# Tuning a helical minibinder against a bacterial mobilisation protein

The starting design is a 65-residue minibinder that lays its third helix along the helices of its target, a bacterial mobilisation domain-containing protein.

Target sequence: MTNRFRNERIEIKLTKEEKEVFEKKMKLANCKTMSHFLRKCVLEKEIYVVDLEPFRNLQWLLSNATNNINQIAKATYTTGVIYKNEIESMNKQIEKLSKEILQIHSLLLNKSKESSGD

Starting design: QSLFELWQENNERLKKGGSEDEAAEAARQLLEAGRASGDIYEIEMAKFMAQTLFQVVRFQQLANQ

Here is the predicted structure of the unmutated complex.
Amino acid sequence: MTNRFRNERIEIKLTKEEKEVFEKKMKLANCKTMSHFLRKCVLEKEIYVVDLEPFRNLQWLLSNATNNINQIAKATYTTGVIYKNEIESMNKQIEKLSKEILQIHSLLLNKSKESSGD
Amino acid sequence: QSLFELWQENNERLKKGGSEDEAAEAARQLLEAGRASGDIYEIEMAKFMAQTLFQVVRFQQLANQ
């Protein structure tokens, strides 16, 4: 007989959809086994399953746009002029922000359909 | 009115010209709409949407100098 530190067993039954959610959240928490993941969730209580990955690209685009606009604003303050390529660069960054928002909007619509369950 | 529709209306208006005060009011409305939804993803989206409106206004102010 082996000496086991954990001898107690719990069984749960899940729908296919629930199981997929459990497995996805286990991976987000960097857990190798479901048993380990469930213990962390219950015992540590600080494990967050809020996944902000969909906003990662938007956050990056905002940071880049902010830095570029600030750099152009500083140069414009000193020189008194703004160049055509700087206006085009800022336009491209604003367009990228809008496209990313539309993409995330589509993701939120899919989540809304799933939440309605209908 | 959806969060996206609220953002889109303000984004299009501010692209044509707007003040920081107008962007701040739109941001307040977006943040409130996000919180009212109770959806964590909409709450976070509203924060990013508000930030984009300020960038649009700053761009318009620079482009019109």
């Amino acid at each position: 007989m082996t000496n086991r530190f954990r001898n107690e067993r719990i069984e749960i039954k899940l729908t296919k959809e629930e199981k997929e959610v459990f497995e996805k959240k286990m991976k987000l928490a960097n857990c190798k086994t479901m048993s380990h993941f469930l213990r962390k969730c219950v015992l540590e209580k600080e494990i967050y399953v809020v996944d902000l990955e969909p906003f990662r690209n938007l956050q990056w685009l905002l940071s880049n746009a902010t830095n570029n606009i600030n750099q152009i604003a500083k140069a414009t303050y000193t020189t008194g002029v703004i160049y055509k390529n700087e206006i085009e660069s800022m336009n491209k960054q604003i367009e990228k922000l809008s496209k990313e928002i539309l993409q995330i909007h589509s993701l939120l619509l899919n989540k809304s359909k799933e939440s309605s369950g209908d | 009115q959806s969060l996206f529709e609220l953002w889109q209306e303000n984004n299009e208006r501010l692209k044509k010209g707007g003040s920081e005060d107008e962007a701040a009011e739109a941001a307040r409305q977006l943040l409130e709409a996000g919180r009212a939804s109770g959806d964590i993803y909409e709450i976070e989206m509203a924060k990013f949407m508000a930030q984009t409106l300020f960038q649009v206004v700053r761009f318009q102010q620079l482009a019109n100098q």

At one end of that helix, binder Tyr41 lies against target Phe55 and Leu108. At the other, binder Leu62 meets target Ala73 and Met90. The binder's first helix adds Phe4 and Trp7 beside target Ile101.

Nothing here is measured in a laboratory: every structure and effect is computed. Each round alters the running best, initially the starting design. Mutated residues belong to the binder, and the residues they touch to the target.

## Round 1: Phe4→Trp, Lys15→Ser, Glu44→Asp

Phe4 touches Ile101, Leu102 and His105, Lys15 grazes Ile94 and Ser98, and Glu44 meets Leu52 and Phe55. What do a larger ring and two shorter side chains do?

Result: Predicted affinity decreases sharply. The binder cannot be placed reliably, so contacts offer no explanation.

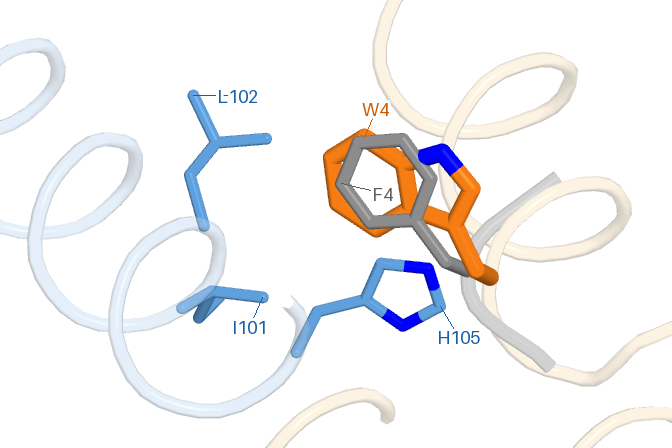
Phe4→Trp near Ile101, Leu102 and His105, with the old side chain gray, the new one orange and target residues blue. Throughout, dashed lines are the polar contacts of just the one model drawn; only those that persist from model to model count as bonds in the text.

## Round 2: Tyr41→Asp, Phe48→Arg, Thr52→Ile

Tyr41 touches Phe55, Leu108 and Lys111 and hydrogen-bonds to Asp51's backbone. Phe48 covers Phe55, Leu58 and Gln59, while Thr52 meets Leu97 and Ile101. Can charges replace the rings?

Result: A far weaker binder is expected, with no dependable pose. Charges probably suit these hydrophobic patches poorly.

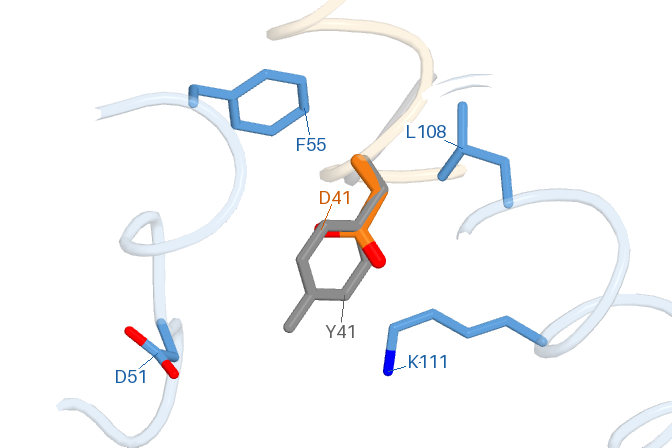
Tyr41→Asp overlaid on the earlier pose, near target Asp51, Phe55 and Leu108.

## Round 3: Lys15→Ile, Val56→Leu, Arg58→Tyr, Leu62→Ala

Lys15 grazes Ile94, which Val56 also contacts. Arg58 touches Ile69 and hydrogen-bonds to Asn70, and Leu62 meets Ala73 and Met90. How does this combination fare?

Result: Predicted affinity falls steeply, and the pose is uncertain. Losing the Arg58 and Leu62 contacts may contribute.

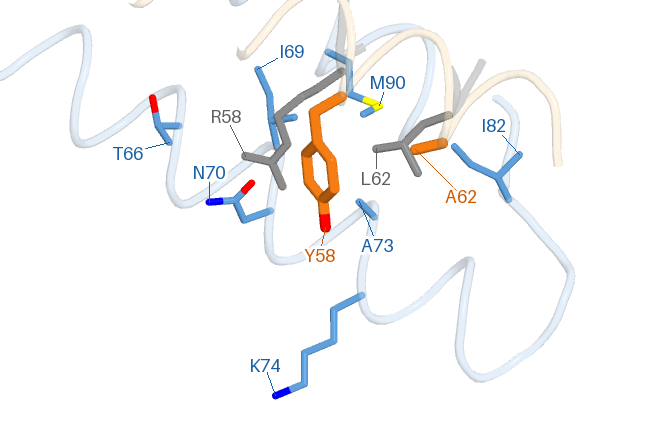
Leu62→Ala and Arg58→Tyr near target Ile69, Asn70 and Ala73.

## Round 4: Trp7→Tyr, Phe48→Ile, Thr52→His, Phe59→Asn

Trp7 and Thr52 share Ile101, Phe48 covers Leu58, and Phe59 touches Ile87, Met90 and Asn91. What happens when all four change?

Result: The variant is expected to bind much more weakly and has no reliable placement. Polar groups at 52 and 59 may fit badly among hydrophobic neighbours.

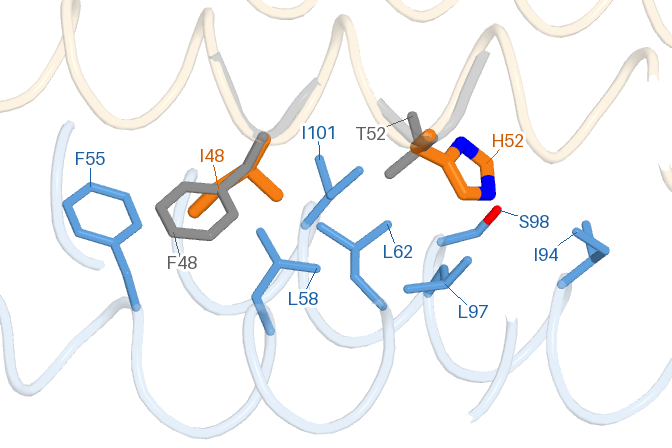
Phe48→Ile and Thr52→His overlaid on the earlier pose, near target Leu58, Leu97 and Ile101.

## Round 5: Phe4→Ala, Phe48→Gln, Thr52→Phe

Phe4 lies over Ile101, Leu102 and His105, Phe48 over Phe55, Leu58 and Gln59, and Thr52 over Leu97 and Ile101. What follows from removing two rings and adding another?

Result: Predicted affinity increases, making this the running best. Phe52 spans Ile94, Leu97, Ser98 and Ile101, whereas Ala4 hardly reaches the target and Gln48 keeps only Leu58. Fuller packing at 52 may outweigh those losses, though no mutation is isolated.

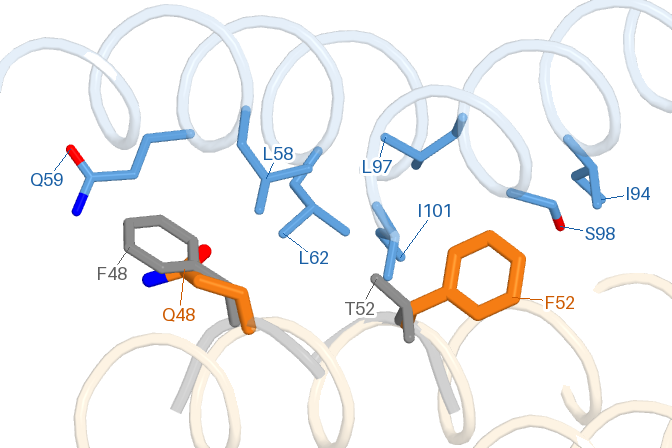
Thr52→Phe and Phe48→Gln near target Leu58, Ile94, Leu97 and Ile101.

## Round 6: Glu44→Val

Glu44 rests against Phe55. Does a small hydrophobic residue suit that spot?

Result: A weaker binder is expected. Val44 still touches Phe55, and binder Leu3 gains target His105, so the contacts do not explain the decline.

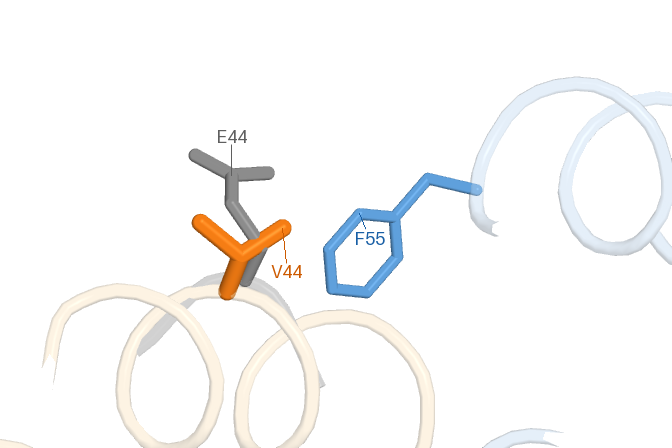
Glu44→Val beside target Phe55.

## Round 7: Glu44→Trp

What if a large aromatic takes over Glu44's contact with Phe55?

Result: Predicted affinity decreases greatly. Trp44 reaches Phe55, Leu58 and Gln59, but binder Ile40 and Tyr41 lose target Val50, and Tyr41 loses its backbone hydrogen bond. The bulk apparently displaces its neighbours.

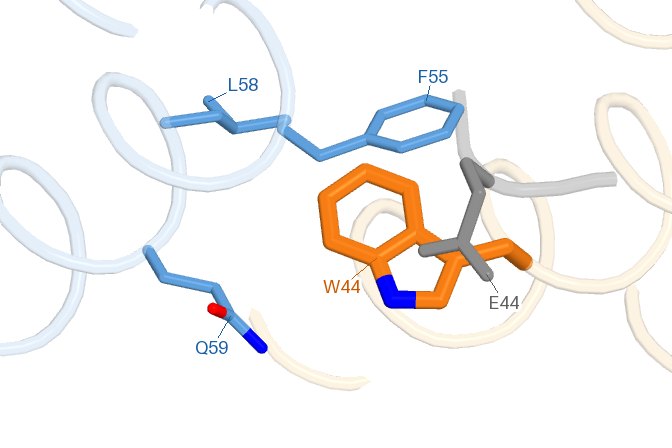
Glu44→Trp near target Phe55, Leu58 and Gln59.

## Round 8: Asp39→Asn, Tyr41→Gln, Glu44→Val

Asp39, in a loop, hydrogen-bonds to Ser112. Tyr41 touches Val50, Asp51, Leu108 and Lys111, sharing Phe55 with Glu44. How do two amides and a valine compare?

Result: Much weaker binding is predicted. Asn39 has no lasting contact, Gln41 loses Asp51 and Lys111, and Val44 keeps Phe55. The missing hydrogen bonds probably add to valine's cost.

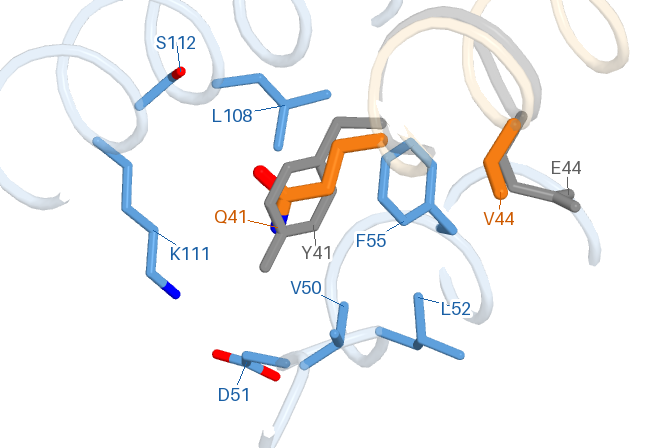
Tyr41→Gln and Glu44→Val near target Val50, Asp51 and Phe55.

## Round 9: Tyr41→Lys

Tyr41 sits among Val50, Phe55, Leu108 and Lys111 while bonding to Asp51. Can lysine stand in?

Result: Predicted affinity decreases. Lys41 trades those partners for Tyr48 and a hydrogen bond to Ser112, suggesting that a new polar contact cannot repay the ring's packing.

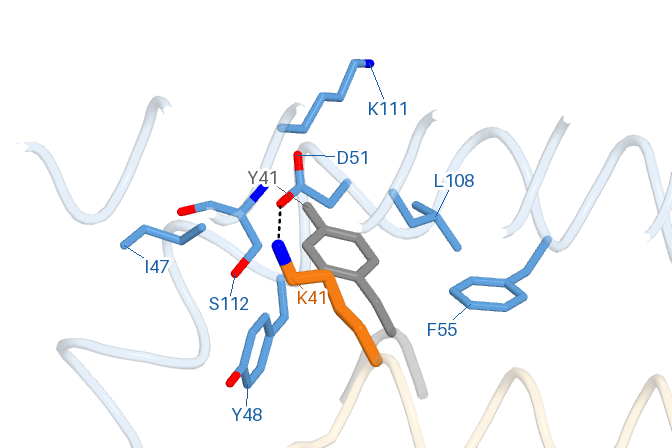
Tyr41→Lys near target Tyr48, Phe55 and Ser112.

## Round 10: Gln8→Trp, Glu44→Leu, Arg58→Phe

Gln8 touches Leu102, Glu44 touches Phe55, and Arg58 meets Ile69 and bonds to Asn70. What does making all three hydrophobic do?

Result: This is expected to be a much weaker binder. Trp8 adds Ser98, Leu44 keeps Phe55, and Phe58 gains Ala73 but loses Asn70. That lost hydrogen bond and the removal of Glu44 are both plausible causes.

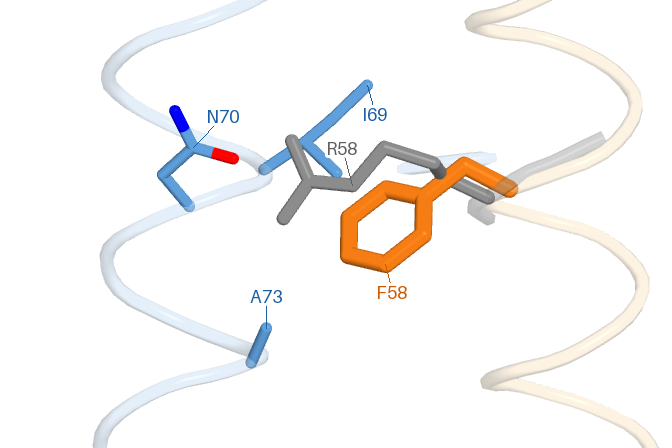
Arg58→Phe near target Ile69, Asn70 and Ala73.

## Round 11: Asp39→Ala, Leu62→Phe, Gln65→Met

Asp39 bonds to Ser112, Leu62 now contacts Ile72, Ala73 and Ile82, and terminal Gln65 brushes Thr76. How do the interface's ends respond?

Result: Predicted affinity drops heavily, leaving no trustworthy pose. Alanine cannot make the side-chain hydrogen bond, and Phe62 may crowd its site.

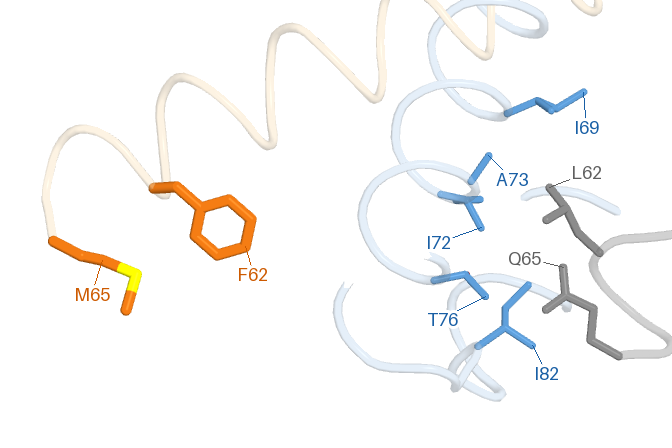
Leu62→Phe and Gln65→Met overlaid on the earlier pose, near target Ala73, Thr76 and Ile82.

## Round 12: Ala4→Val, Trp7→Tyr, Gln8→Glu, Tyr41→Glu

Ala4 skims His105, Trp7 and Gln8 share Leu102, and Tyr41 spans Asp51, Phe55 and Lys111. What comes of reworking the first helix and making 41 acidic?

Result: A large decrease in affinity is predicted. Tyr7 hydrogen-bonds to Ser98 and Glu41 forms a salt bridge with Lys111, but Glu41 lacks the Phe55 and Asp51 contacts. The polar gains seem insufficient compensation.

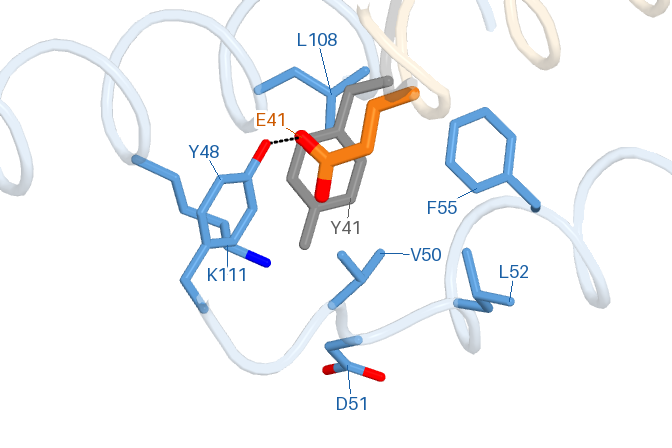
Tyr41→Glu near target Phe55, Leu108 and Lys111.

## Round 13: Asp39→Glu, Tyr41→Met, Phe52→Trp, Arg58→Glu

Asp39, Tyr41 and Arg58 hydrogen-bond to Ser112, Asp51 and Asn70 respectively, and Phe52 lies between Ile94 and Ile101. Are these replacements accommodated?

Result: The expectation is a far weaker binder. With the pose unresolved, the cause remains open.

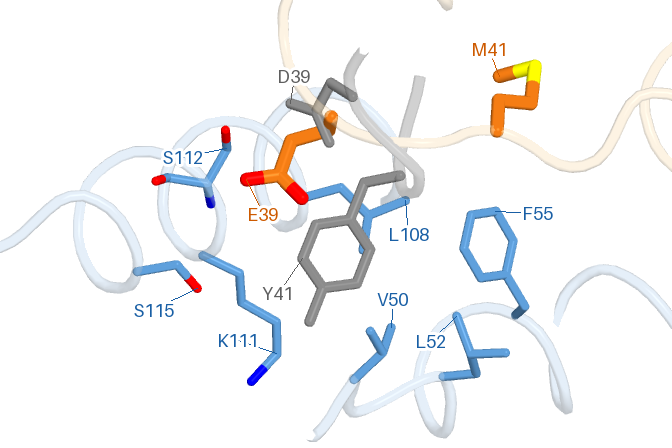
Tyr41→Met and Asp39→Glu overlaid on the earlier pose, near target Phe55, Leu108 and Ser112.

## Round 14: Ala4→Tyr, Trp7→Leu, Met45→Glu

Ala4 grazes Leu102 and His105, and Trp7 covers Ser98, Ile101 and Leu102. Met45 nestles among Phe55, Leu58, Ile101, Ile104 and His105. What does altering this cluster do?

Result: Predicted affinity plunges, and no convincing placement emerges. Burying a charge in Met45's largely hydrophobic site is a likely contributor.

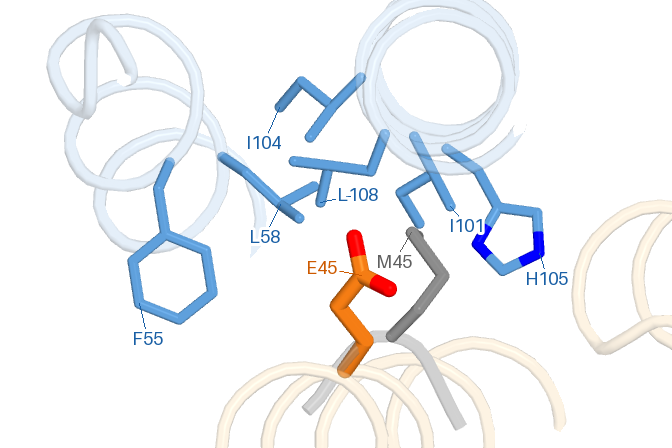
Met45→Glu near target Phe55, Leu58 and Ile104.

## Round 15: Asn11→Leu, Tyr41→Lys, Gln48→Ser, Arg58→Gly

Asn11 brushes Ser98, Tyr41 lies against Phe55, Gln48 touches Leu58, and Arg58 bonds to Asn70. How does Lys41 fare in this company?

Result: Binding is expected to weaken greatly, and the pose is unclear. Lys41 is unfavorable alone, and glycine may also destabilise the helix.

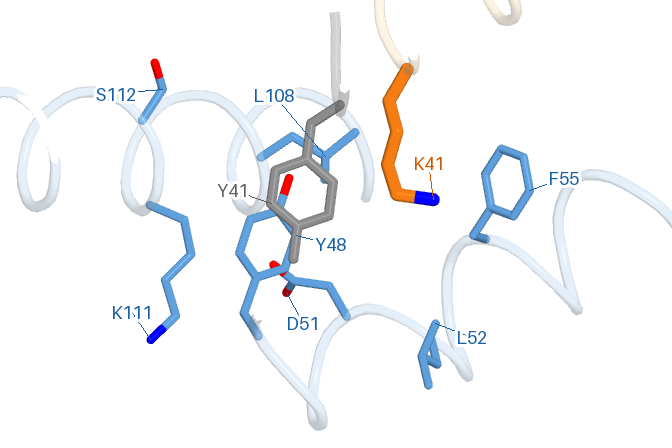
Tyr41→Lys near target Asp51, Phe55 and Leu108.

## Round 16: Gln48→Ile

Gln48 touches only Leu58. What does a branched hydrocarbon do here?

Result: A stronger binder is expected, and it becomes the running best. Ile48 contacts Leu58, Gln59 and Ile101, probably helping by bridging hydrophobic residues on two target helices. Round 4 also contains Ile48, showing how a combination can mask a useful residue.

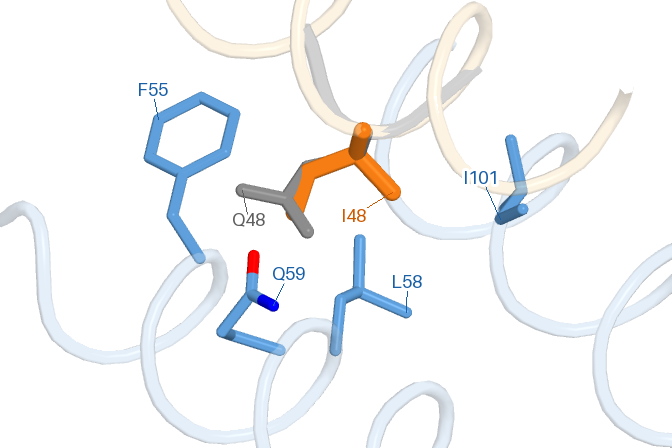
Gln48→Ile near target Leu58, Gln59 and Ile101, with the old binder overlaid on the new pose.

## Round 17: Leu62→Ala

Leu62 now meets Ile72, Ala73, Thr76 and Ile82. Is a methyl group enough?

Result: Predicted affinity decreases. Ala62 merely grazes Ile82 and seems too short to cover this patch.

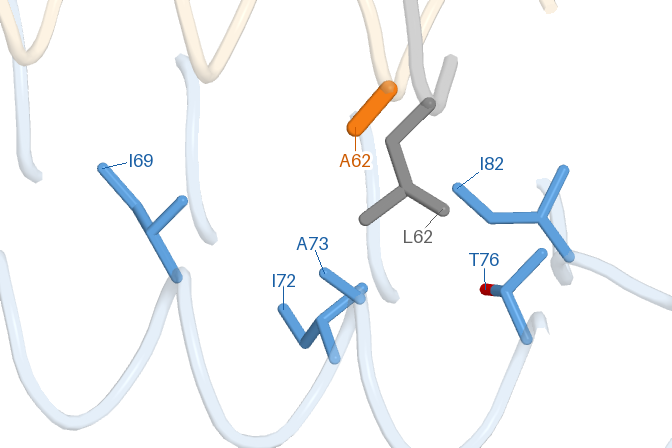
Leu62→Ala near target Ile72, Ala73, Thr76 and Ile82.

## Round 18: Gln8→Met, Ile40→Leu, Gln55→Leu, Phe59→Val

Gln8 touches Leu102, Ile40 touches Val50, and Gln55 touches Thr66. Phe59 covers Ile87, Met90, Asn91 and Ile94. What does this repacking do?

Result: Predicted affinity increases, and all four mutations enter the running best. Met8 and Leu40 keep the same partners, Leu55 adds Ile69 and Ile94, and Val59 meets Ile69, Met90 and Ile94. Positions 55 and 59 may form a snugger hydrophobic cluster, although individual effects cannot be separated.

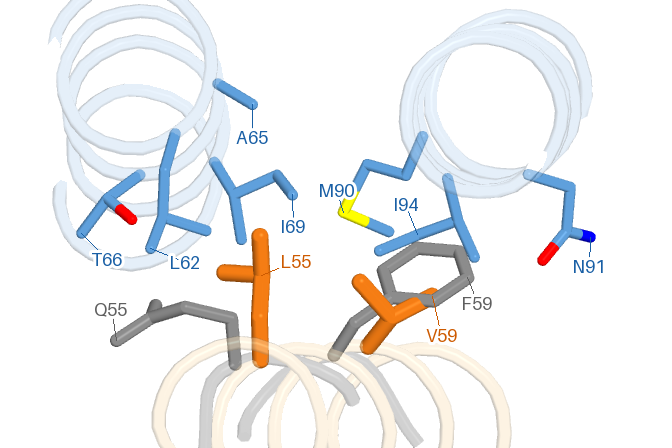
Phe59→Val and Gln55→Leu near target Thr66, Ile69, Met90 and Ile94.

## Round 19: Trp7→Thr, Lys15→Asp, Gln65→Tyr

Trp7 covers Ser98, Ile101 and Leu102, Lys15 skims Ile94 and Glu95, and Gln65 brushes Thr76. Can a terminal ring substitute for one on the first helix?

Result: A much weaker binder is predicted. Tyr65 reaches Thr76, Tyr77 and Gly80, but neither Thr7 nor Asp15 holds a contact. Losing Trp7's broad packing probably outweighs the gain at the edge.

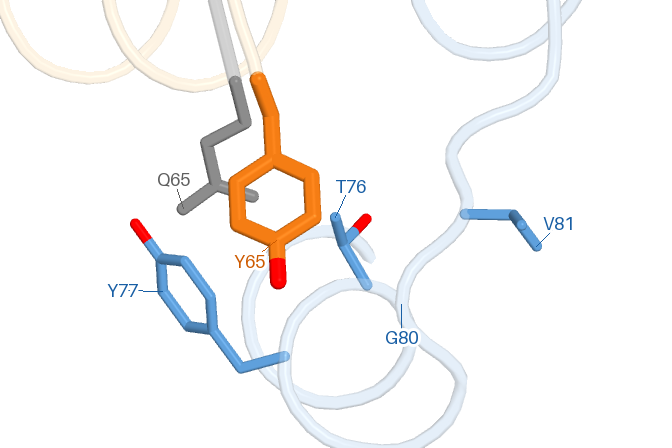
Gln65→Tyr near target Thr76, Tyr77 and Gly80.

## The overall best and what the target wants

The round 18 design is best overall, with far higher predicted affinity than the start. It carries Phe4→Ala, Gln8→Met, Ile40→Leu, Phe48→Ile, Thr52→Phe, Gln55→Leu and Phe59→Val.

Final design: QSLAELWMENNERLKKGGSEDEAAEAARQLLEAGRASGDLYEIEMAKIMAQFLFLVVRVQQLANQ

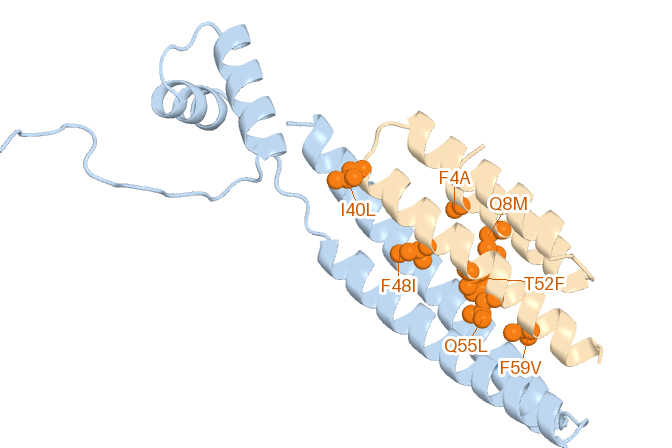
The final complex, with the target pale blue, the binder pale orange and side chains that differ from the start as orange spheres.

The predictions favor a hydrophobic stripe along the binder's third helix. Met45 and Ile48 face target Leu58, Phe52 covers target Leu97 and Ile101, and aliphatic Leu55 and Val59 bridge target Ile69 and Ile94. The stripe's ends favor aromatic Tyr41 and the reach of Leu62.

Single mutations support binder Tyr41, Glu44, Ile48 and Leu62. Combinations suggest, less firmly, keeping Trp7's large ring and the hydrogen bonds from binder Asp39 and Arg58 to target Ser112 and Asn70. The predictions disfavor charges at binder positions 41, 45 and 48, hydrophobic replacements for Glu44, and new contacts gained at the expense of established ones.